Biochemist: Which surface of the target does this antibody Fv cover?

Structural biologist: A patch of helices and adjoining loops on FtsK, a DNA translocase from Pseudomonadota. Both the structures and the binding changes we discuss are computed, not measured.

Biochemist: The target sequence is: MAGELCIAWVKGWKEWHEQQAAAGDEDPLYAQVEAFVIEQQKVTISSVQRQFKIGYNRAARLVELLETKGVVSAMDSEGGRTVLRPRGTEGEKS

The starting binder, numbered sequentially along each chain, is: VH: QVQLVQSGAEVKKPGASVKVSCKAFGYTVTYAYSHWVRQAPGQGLEWVGWINNYNGKTNYAQKFQGRVTMTRDTSISTAYMELSRLRSDDTAVYYCARQYIYDSNLDIWGQGTMVTVSS VL: DIQMTQSPSSVSASVGDRVTIACRASESIDEFLNWYQQRPGKAPQLLIYAADTLASGVPSRFSGSGSGTDFTLTINSLQPEDFATYYCQQDDDPSHTFGGGTKLEIK

Co-folded model of the target and the binder:
């Protein structure tokens, strides 16, 4: 009984998070990734992977979302991207 | 219970096509990539490609470009891999595996589908 | 594509032994490396991810280490169920390539 209850509880928690993403909610890391990229003023999929310890596919999706939100440019002919948002004012970061 | 159930074994002649299905249970399929990995008899694992089940975007190993097509039908929680112009060295067990969108590993695997290509 | 090289290709060991399996990437993949166990006639199962983190339900006799290009899987005090083939896999780039495998056989 305890094991069955524990399994059902864990499954419901995972499904809840999946529903948040499917409903158009952002990746839970998005705000942190955005802040990181704005602070660095540089972006690569690799840098996001290393900073957040995530695999290529998730990092690529986060960078694509940054582009969609206007935080970074589309890739140029050399595969690079420009950060389109300046760092915020120093006193308003938090 | 989270699991992946694949279609049954197939025997094909050279030049034919095969389409393997992978039905997901116990999770929302649009929160995952479906990866396809094959294993020839007595050999190691070989990555074939993935499909993003949400948007249908694919990535194929260069070796399979032009011969493999991955699709999915989210209404029945099923991913598909189709391999065309089969040859004898395509004889292998074909696995599907889940990559949850917030992870990077392949945490759930199907039972495998044996595809035998013989004249 | 990033190439993954495993060594040795096979190893013989006894129950209770300690075994170490190596995996080398053709370029740095930091910690983006997974290990899978495949028992004879079965599908692979995730064992370790992010180089050193045990997947849920994996016994503590398994451990992973390494970063960059050189990685190891260690099994302490082998059990009968550990005789299987072990594969590493990188997830640092889209191609998700596997190593060639290491078959662990009973001596």
């Amino acid at each position: 009984m305890a094991g069955e209850l524990c399994i059902a509880w864990v499954k419901g928690w995972k499904e809840w998070h999946e529903q948040q993403a499917a409903a158009g909610d952002e990746d839970p890391l998005y705000a942190q990734v955005e802040a990181f990229v704005i602070e660095q003023q540089k972006v690569t999929i690799s840098s996001v992977q290393r900073q957040f310890k995530i695999g290529y596919n998730r990092a690529a999706r986060l960078v694509e979302l940054l582009e969609t939100k206007g935080v970074v440019s589309a890739m140029d002919s050399e595969g690079g991207r420009t950060v389109l948002r300046p760092r915020g004012t120093e006193g308003e970061k938090s | 219970q989270v699991q992946l159930v694949q279609s049954g074994a197939e025997v094909k002649k050279p030049g034919a096509s095969v389409k393997v299905s992978c039905k997901a249970f116990g999770y929302t399929v649009t929160y995952a990539y479906s990866h396809w990995v094959r294993q020839a008899p007595g050999q190691g694992l070989e990555w074939v490609g993935w499909i993003n089940n949400y948007n249908g975007k694919t990535n194929y190993a260069q070796k399979f470009q032009g011969r493999v097509t991955m699709t999915r039908d989210t209404s029945i929680s099923t991913a598909y891999m189709e391999l065309s112009r089969l040859r004898s060295d395509d004889t292998a067990v074909y696995y599907c595996a889940r990559q949850y969108i917030y992870d990077s590993n392949l945490d759930i695997w199907g039972q495998g589908t044996m595809v035998t290509v013989s004249s | 594509d990033i190439q993954m090289t495993q060594s040795p290709s096979s190893v013989s060991a006894s129950v209770g032994d300690r075994v170490t399996i190596a995996c080398r990437a053709s370029e740095s993949i930091d910690e983006f490396l997974n290990w899978y166990q495949q028992r004879p006639g079965k599908a692979p199962q995730l064992l370790i991810y992010a180089a050193d983190t045990l997947a849920s339900g994996v016994p503590s006799r398994f451990s992973g280490s390494g970063s960059g290009t050189d990685f190891t899987l260690t099994i302490n005090s082998l059990q009968p169920e550990d005789f299987a083939t072990y594969y590493c896999q990188q997830d640092d780039d889209p191609s998700h390539t596997f190593g060639g495998g290491t078959k662990l056989e009973i001596k």

Each candidate is compared with the template, our best design so far. True or false: heavy-chain Y to F at position 102 strengthens binding.

Structural biologist: False; predicted binding is essentially unchanged, so the template stays. The ring still rests against target D27 and P28, though contact with target A21 and a backbone hydrogen bond to target R58 disappear. The hydroxyl seems dispensable here.

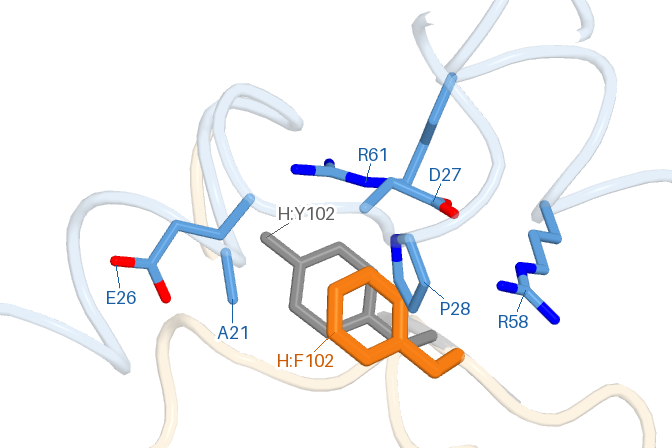
Heavy-chain Y (gray) to F (orange) at position 102, with target D27, P28 and R58 in blue. The close-ups each come from a single predicted structure, whose polar contacts are dashed; the text goes by what most predictions agree on, which may be fewer bonds.

Biochemist: Would heavy-chain Y to N at position 31, Y to L at 33 and S to K at 104 compromise the binder's hold?

Structural biologist: Yes, probably severely. In the template, heavy-chain Y31 meets target A21 and A22, heavy-chain Y33 meets target N57 and R61, and heavy-chain S104 grazes target G55. The candidate cannot be placed reliably, and no single replacement can be blamed.

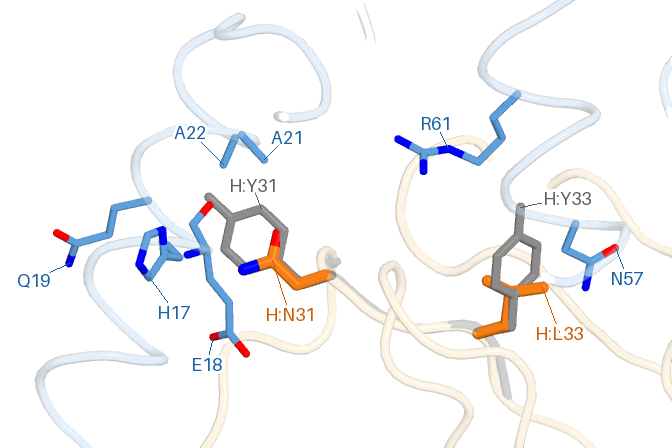
Heavy-chain Y to N at position 31 and Y to L at 33, with target A21, A22, N57 and R61.

Biochemist: How would you describe the impact of heavy-chain N to Y at position 52?

Structural biologist: Positive, most likely, and this becomes the template. Asparagine makes no lasting contact, whereas tyrosine reaches target R61, plausibly because a broad ring suits arginine's flat charged group. Elsewhere, heavy-chain Y102 gains a hydrogen bond to target E26's backbone, while heavy-chain Y31 leaves target A22.

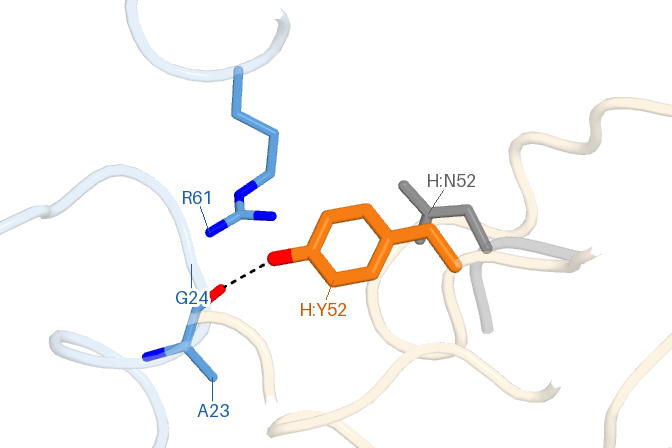
Heavy-chain N to Y at position 52, with target R61.

Biochemist: True or false: heavy-chain Y to F at position 31, Y to R at 33 and Y to H at 52 strengthen binding.

Structural biologist: False; predicted binding is far weaker, with no trustworthy arrangement. The template's heavy-chain Y33 and Y52 both lie against target R61, the former also hydrogen-bonding to it. An incoming arginine might repel that residue, though this is not isolated.

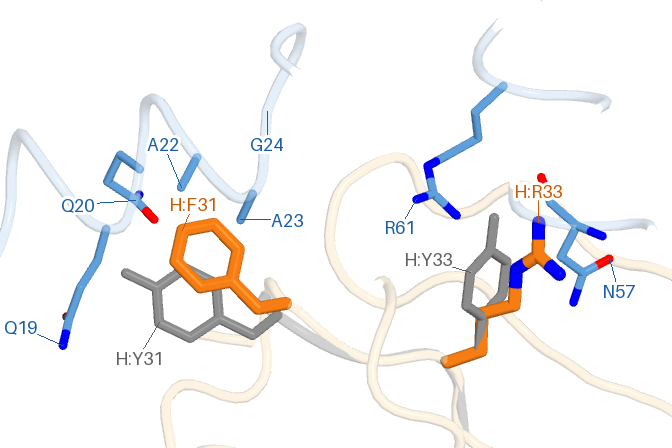
Heavy-chain Y to F at position 31 and Y to R at 33, with target N57 and R61.

Biochemist: Would heavy-chain Y to S at position 102 with light-chain D to Y at 30 loosen the hold?

Structural biologist: Yes, a large loss is predicted. Serine keeps the backbone hydrogen bond to target R58 but loses the ring's contacts with target E26, D27 and P28. Light-chain Y30 hydrogen-bonds to target R50, but salt bridges to that arginine from light-chain positions 30 and 92 vanish.

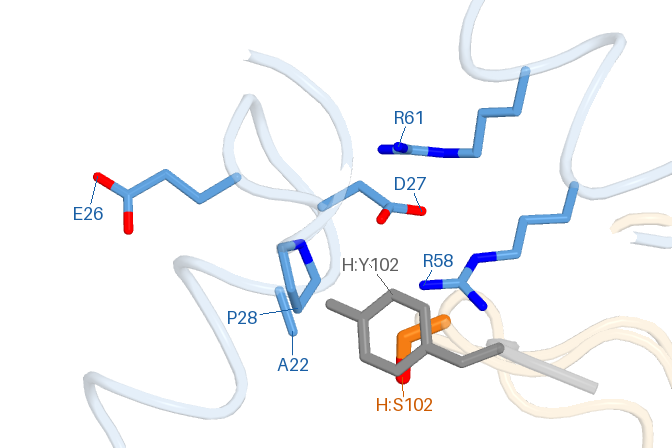
Heavy-chain Y to S at position 102, with target D27, P28 and R58.

Biochemist: What is the impact of heavy-chain Y to N at position 52 and Y to F at 102, plus light-chain E to D at 31?

Structural biologist: Negative, most likely. Asparagine gives up target R61, and phenylalanine loses the hydrogen bond to target E26. Either light-chain acid only brushes target K53. Given the earlier single replacements, I suspect heavy-chain position 52.

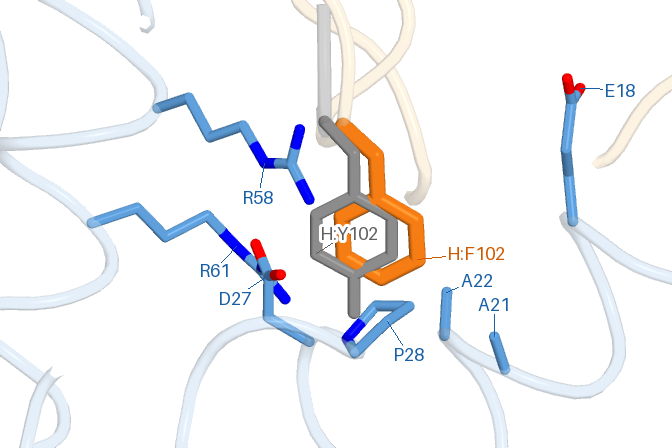
Heavy-chain Y to F at position 102, with target A21, D27 and P28.

Biochemist: True or false: heavy-chain T to Q at position 28 and Y to V at 31, with light-chain H to L at 96, strengthen binding.

Structural biologist: True, predicted binding improves, and all three enter the template. Unlike threonine, glutamine engages target E18 and Q19, hydrogen-bonding to their backbones. Valine settles against target H17 and E18, whereas tyrosine only skims the surface. Leucine loses histidine's faint contact with target N57. A closer fit of the first heavy-chain binding loop may explain the gain.

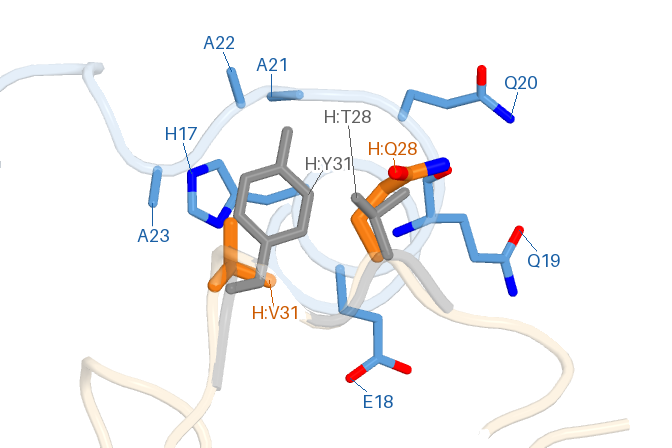
Heavy-chain T to Q at position 28 and Y to V at 31, with target H17, E18 and Q19.

Biochemist: Would heavy-chain T to W at position 30, with light-chain F to Y at 32 and D to Y at 92, compromise the hold?

Structural biologist: Yes, probably. The binder shifts, and tryptophan, like threonine, hardly reaches the target. Light-chain Y32 gains hydrogen bonds to the target backbone but loses target K53. Light-chain position 92 trades its salt bridge with target R50 for a hydrogen bond, perhaps a poor exchange beside a positive charge.

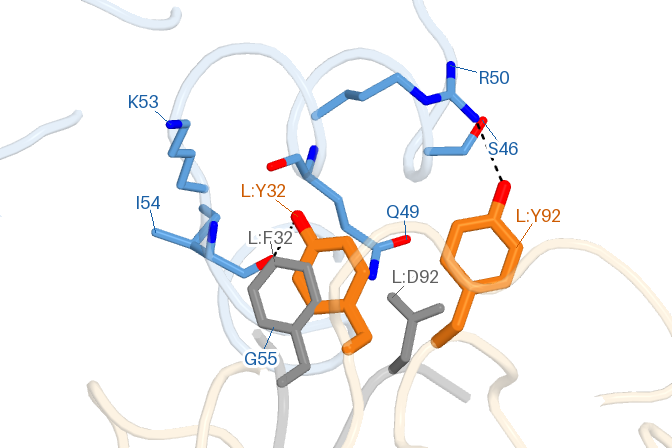
Light-chain F to Y at position 32 and D to Y at 92, with target Q49, R50 and K53.

Biochemist: How would you describe the impact of heavy-chain Y to T at position 33 and D to S at 103?

Structural biologist: Strongly negative, most likely, and the binder's placement becomes uncertain. The replacements remove a ring lying against target N57 and R61 and an acid paired with target K14. Small neutral side chains presumably fill neither role.

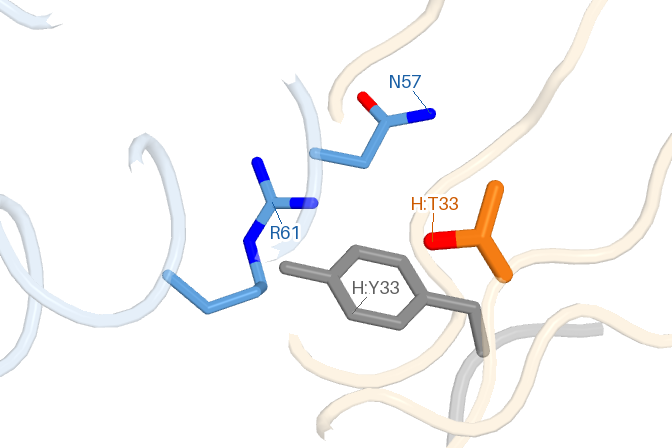
Heavy-chain Y to T at position 33, with target N57 and R61.

Biochemist: True or false: heavy-chain V to Y at position 31 and Y to R at 100 strengthen binding.

Structural biologist: False; modelled binding is about the same, so the template stays. The binder shifts, with heavy-chain Y31 meeting target Q19 and A22. Arginine forms a salt bridge with target E18, possibly offsetting the old ring's lost contacts with target K14 and H17.

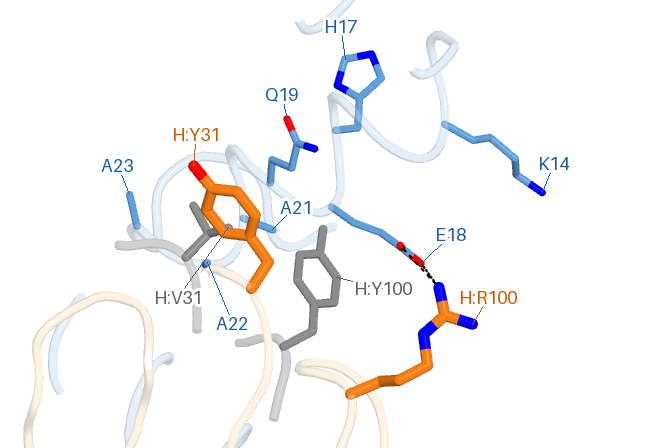
Heavy-chain V to Y at position 31 and Y to R at 100, with target H17, E18 and Q19.

Biochemist: Would heavy-chain Y to D at position 52, Y to V at 100 and Y to T at 102 weaken the hold?

Structural biologist: Yes, probably. In a shifted complex, aspartate pairs with target R61, valine meets target Q19, and threonine meets target E18 and R58. These contacts apparently cannot make up for the packing the rings provide.

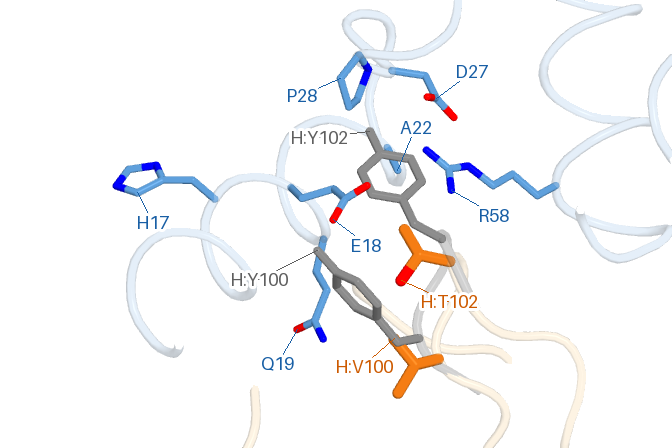
Heavy-chain Y to V at position 100 and Y to T at 102, with target E18, Q19 and R58.

Biochemist: What impact does heavy-chain G to H at position 26 have?

Structural biologist: Negligible, most likely, so glycine stays. A glancing contact with target Q19 becomes a hydrogen bond, but through the binder's backbone, which may explain why the added side chain offers little.

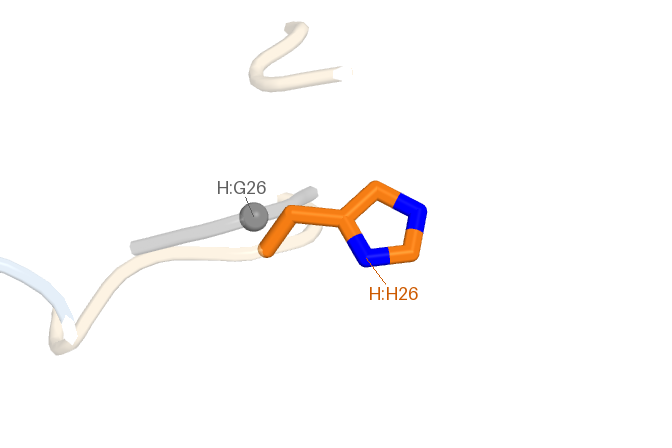
Heavy-chain G to H at position 26.

Biochemist: True or false: heavy-chain Y to V at position 100 with light-chain D to Q at 93 strengthens binding.

Structural biologist: False; predicted binding weakens. Valine scarcely reaches target E18 and loses tyrosine's contacts with target K14 and H17. Light-chain position 93 still just grazes target Y56, but light-chain D92 loses a hydrogen bond to target Q49. Either replacement could contribute.

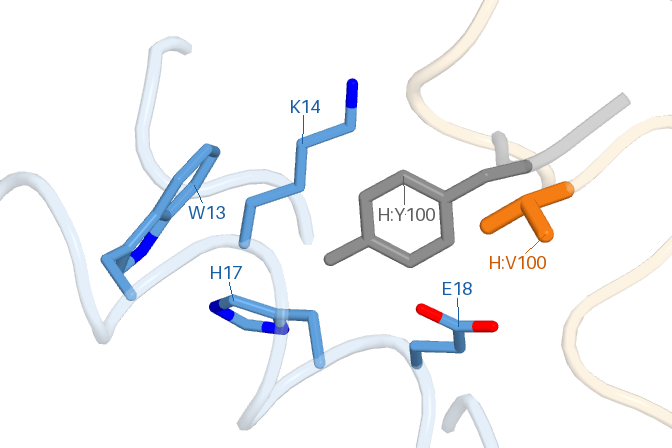
Heavy-chain Y to V at position 100, with target K14, H17 and E18.

Biochemist: Would light-chain P to V at position 94 and L to F at 96 compromise the hold?

Structural biologist: Unlikely; it probably tightens, and both enter the template. Valine lies against target Y56 as proline does, while neither leucine nor phenylalanine makes steady target contact. Light-chain D92 regains a backbone hydrogen bond to target Q49, so the benefit may come indirectly through loop shape.

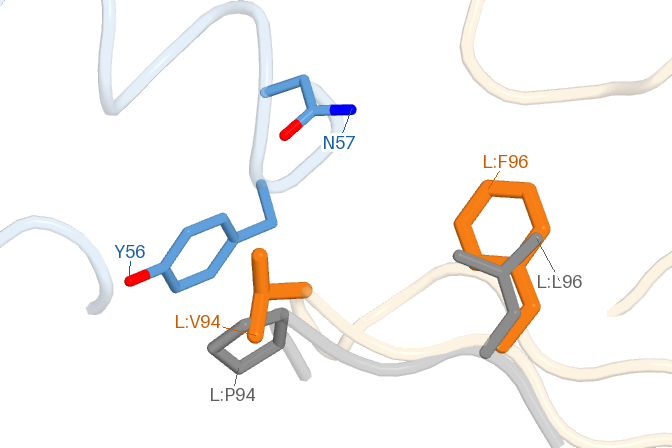
Light-chain P to V at position 94 and L to F at 96, with target Y56 and N57.

Biochemist: How would you describe the impact of light-chain D to F at position 93?

Structural biologist: Strongly negative, most likely, so aspartate stays. Both residues merely brush target Y56, and the contacts do not explain the loss.

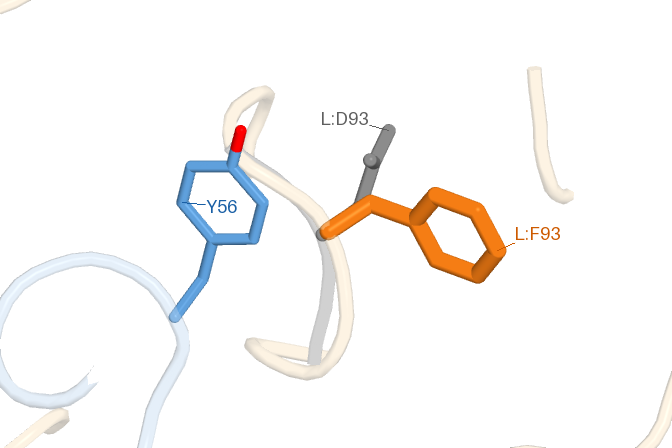
Light-chain D to F at position 93, with target Y56.

Biochemist: Which design comes out best?

Structural biologist: The one carrying heavy-chain Q28, V31 and Y52 with light-chain V94 and F96, predicted to bind far better than the start: VH: QVQLVQSGAEVKKPGASVKVSCKAFGYQVTVAYSHWVRQAPGQGLEWVGWIYNYNGKTNYAQKFQGRVTMTRDTSISTAYMELSRLRSDDTAVYYCARQYIYDSNLDIWGQGTMVTVSS VL: DIQMTQSPSSVSASVGDRVTIACRASESIDEFLNWYQQRPGKAPQLLIYAADTLASGVPSRFSGSGSGTDFTLTINSLQPEDFATYYCQQDDDVSFTFGGGTKLEIK

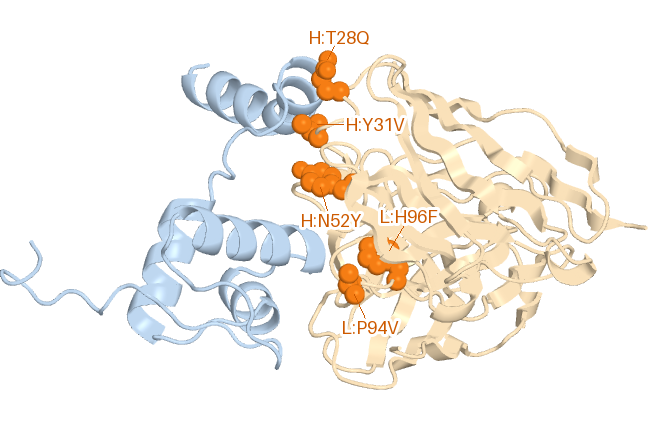
The final complex, with the target pale blue, the binder pale orange and side chains differing from the start as orange spheres.

Biochemist: What does this target want from a binder?

Structural biologist: The predictions favor heavy-chain aromatic rings: Y33 and Y52 around target R61, Y100 against target K14, H17 and E18, and a ring at 102 over target D27 and P28. They also favor acids facing positive charges, with heavy-chain D103 at target K14 and light-chain D30 and D92 at target R50. Heavy-chain Q28 and V31 fit around target E18, light-chain F32 covers target K53 and I54, and light-chain V94 meets target Y56.

Most of these preferences are inferred from grouped replacements, but the predictions argue against swapping those rings for small side chains, removing those acids, or putting phenylalanine in place of light-chain D93.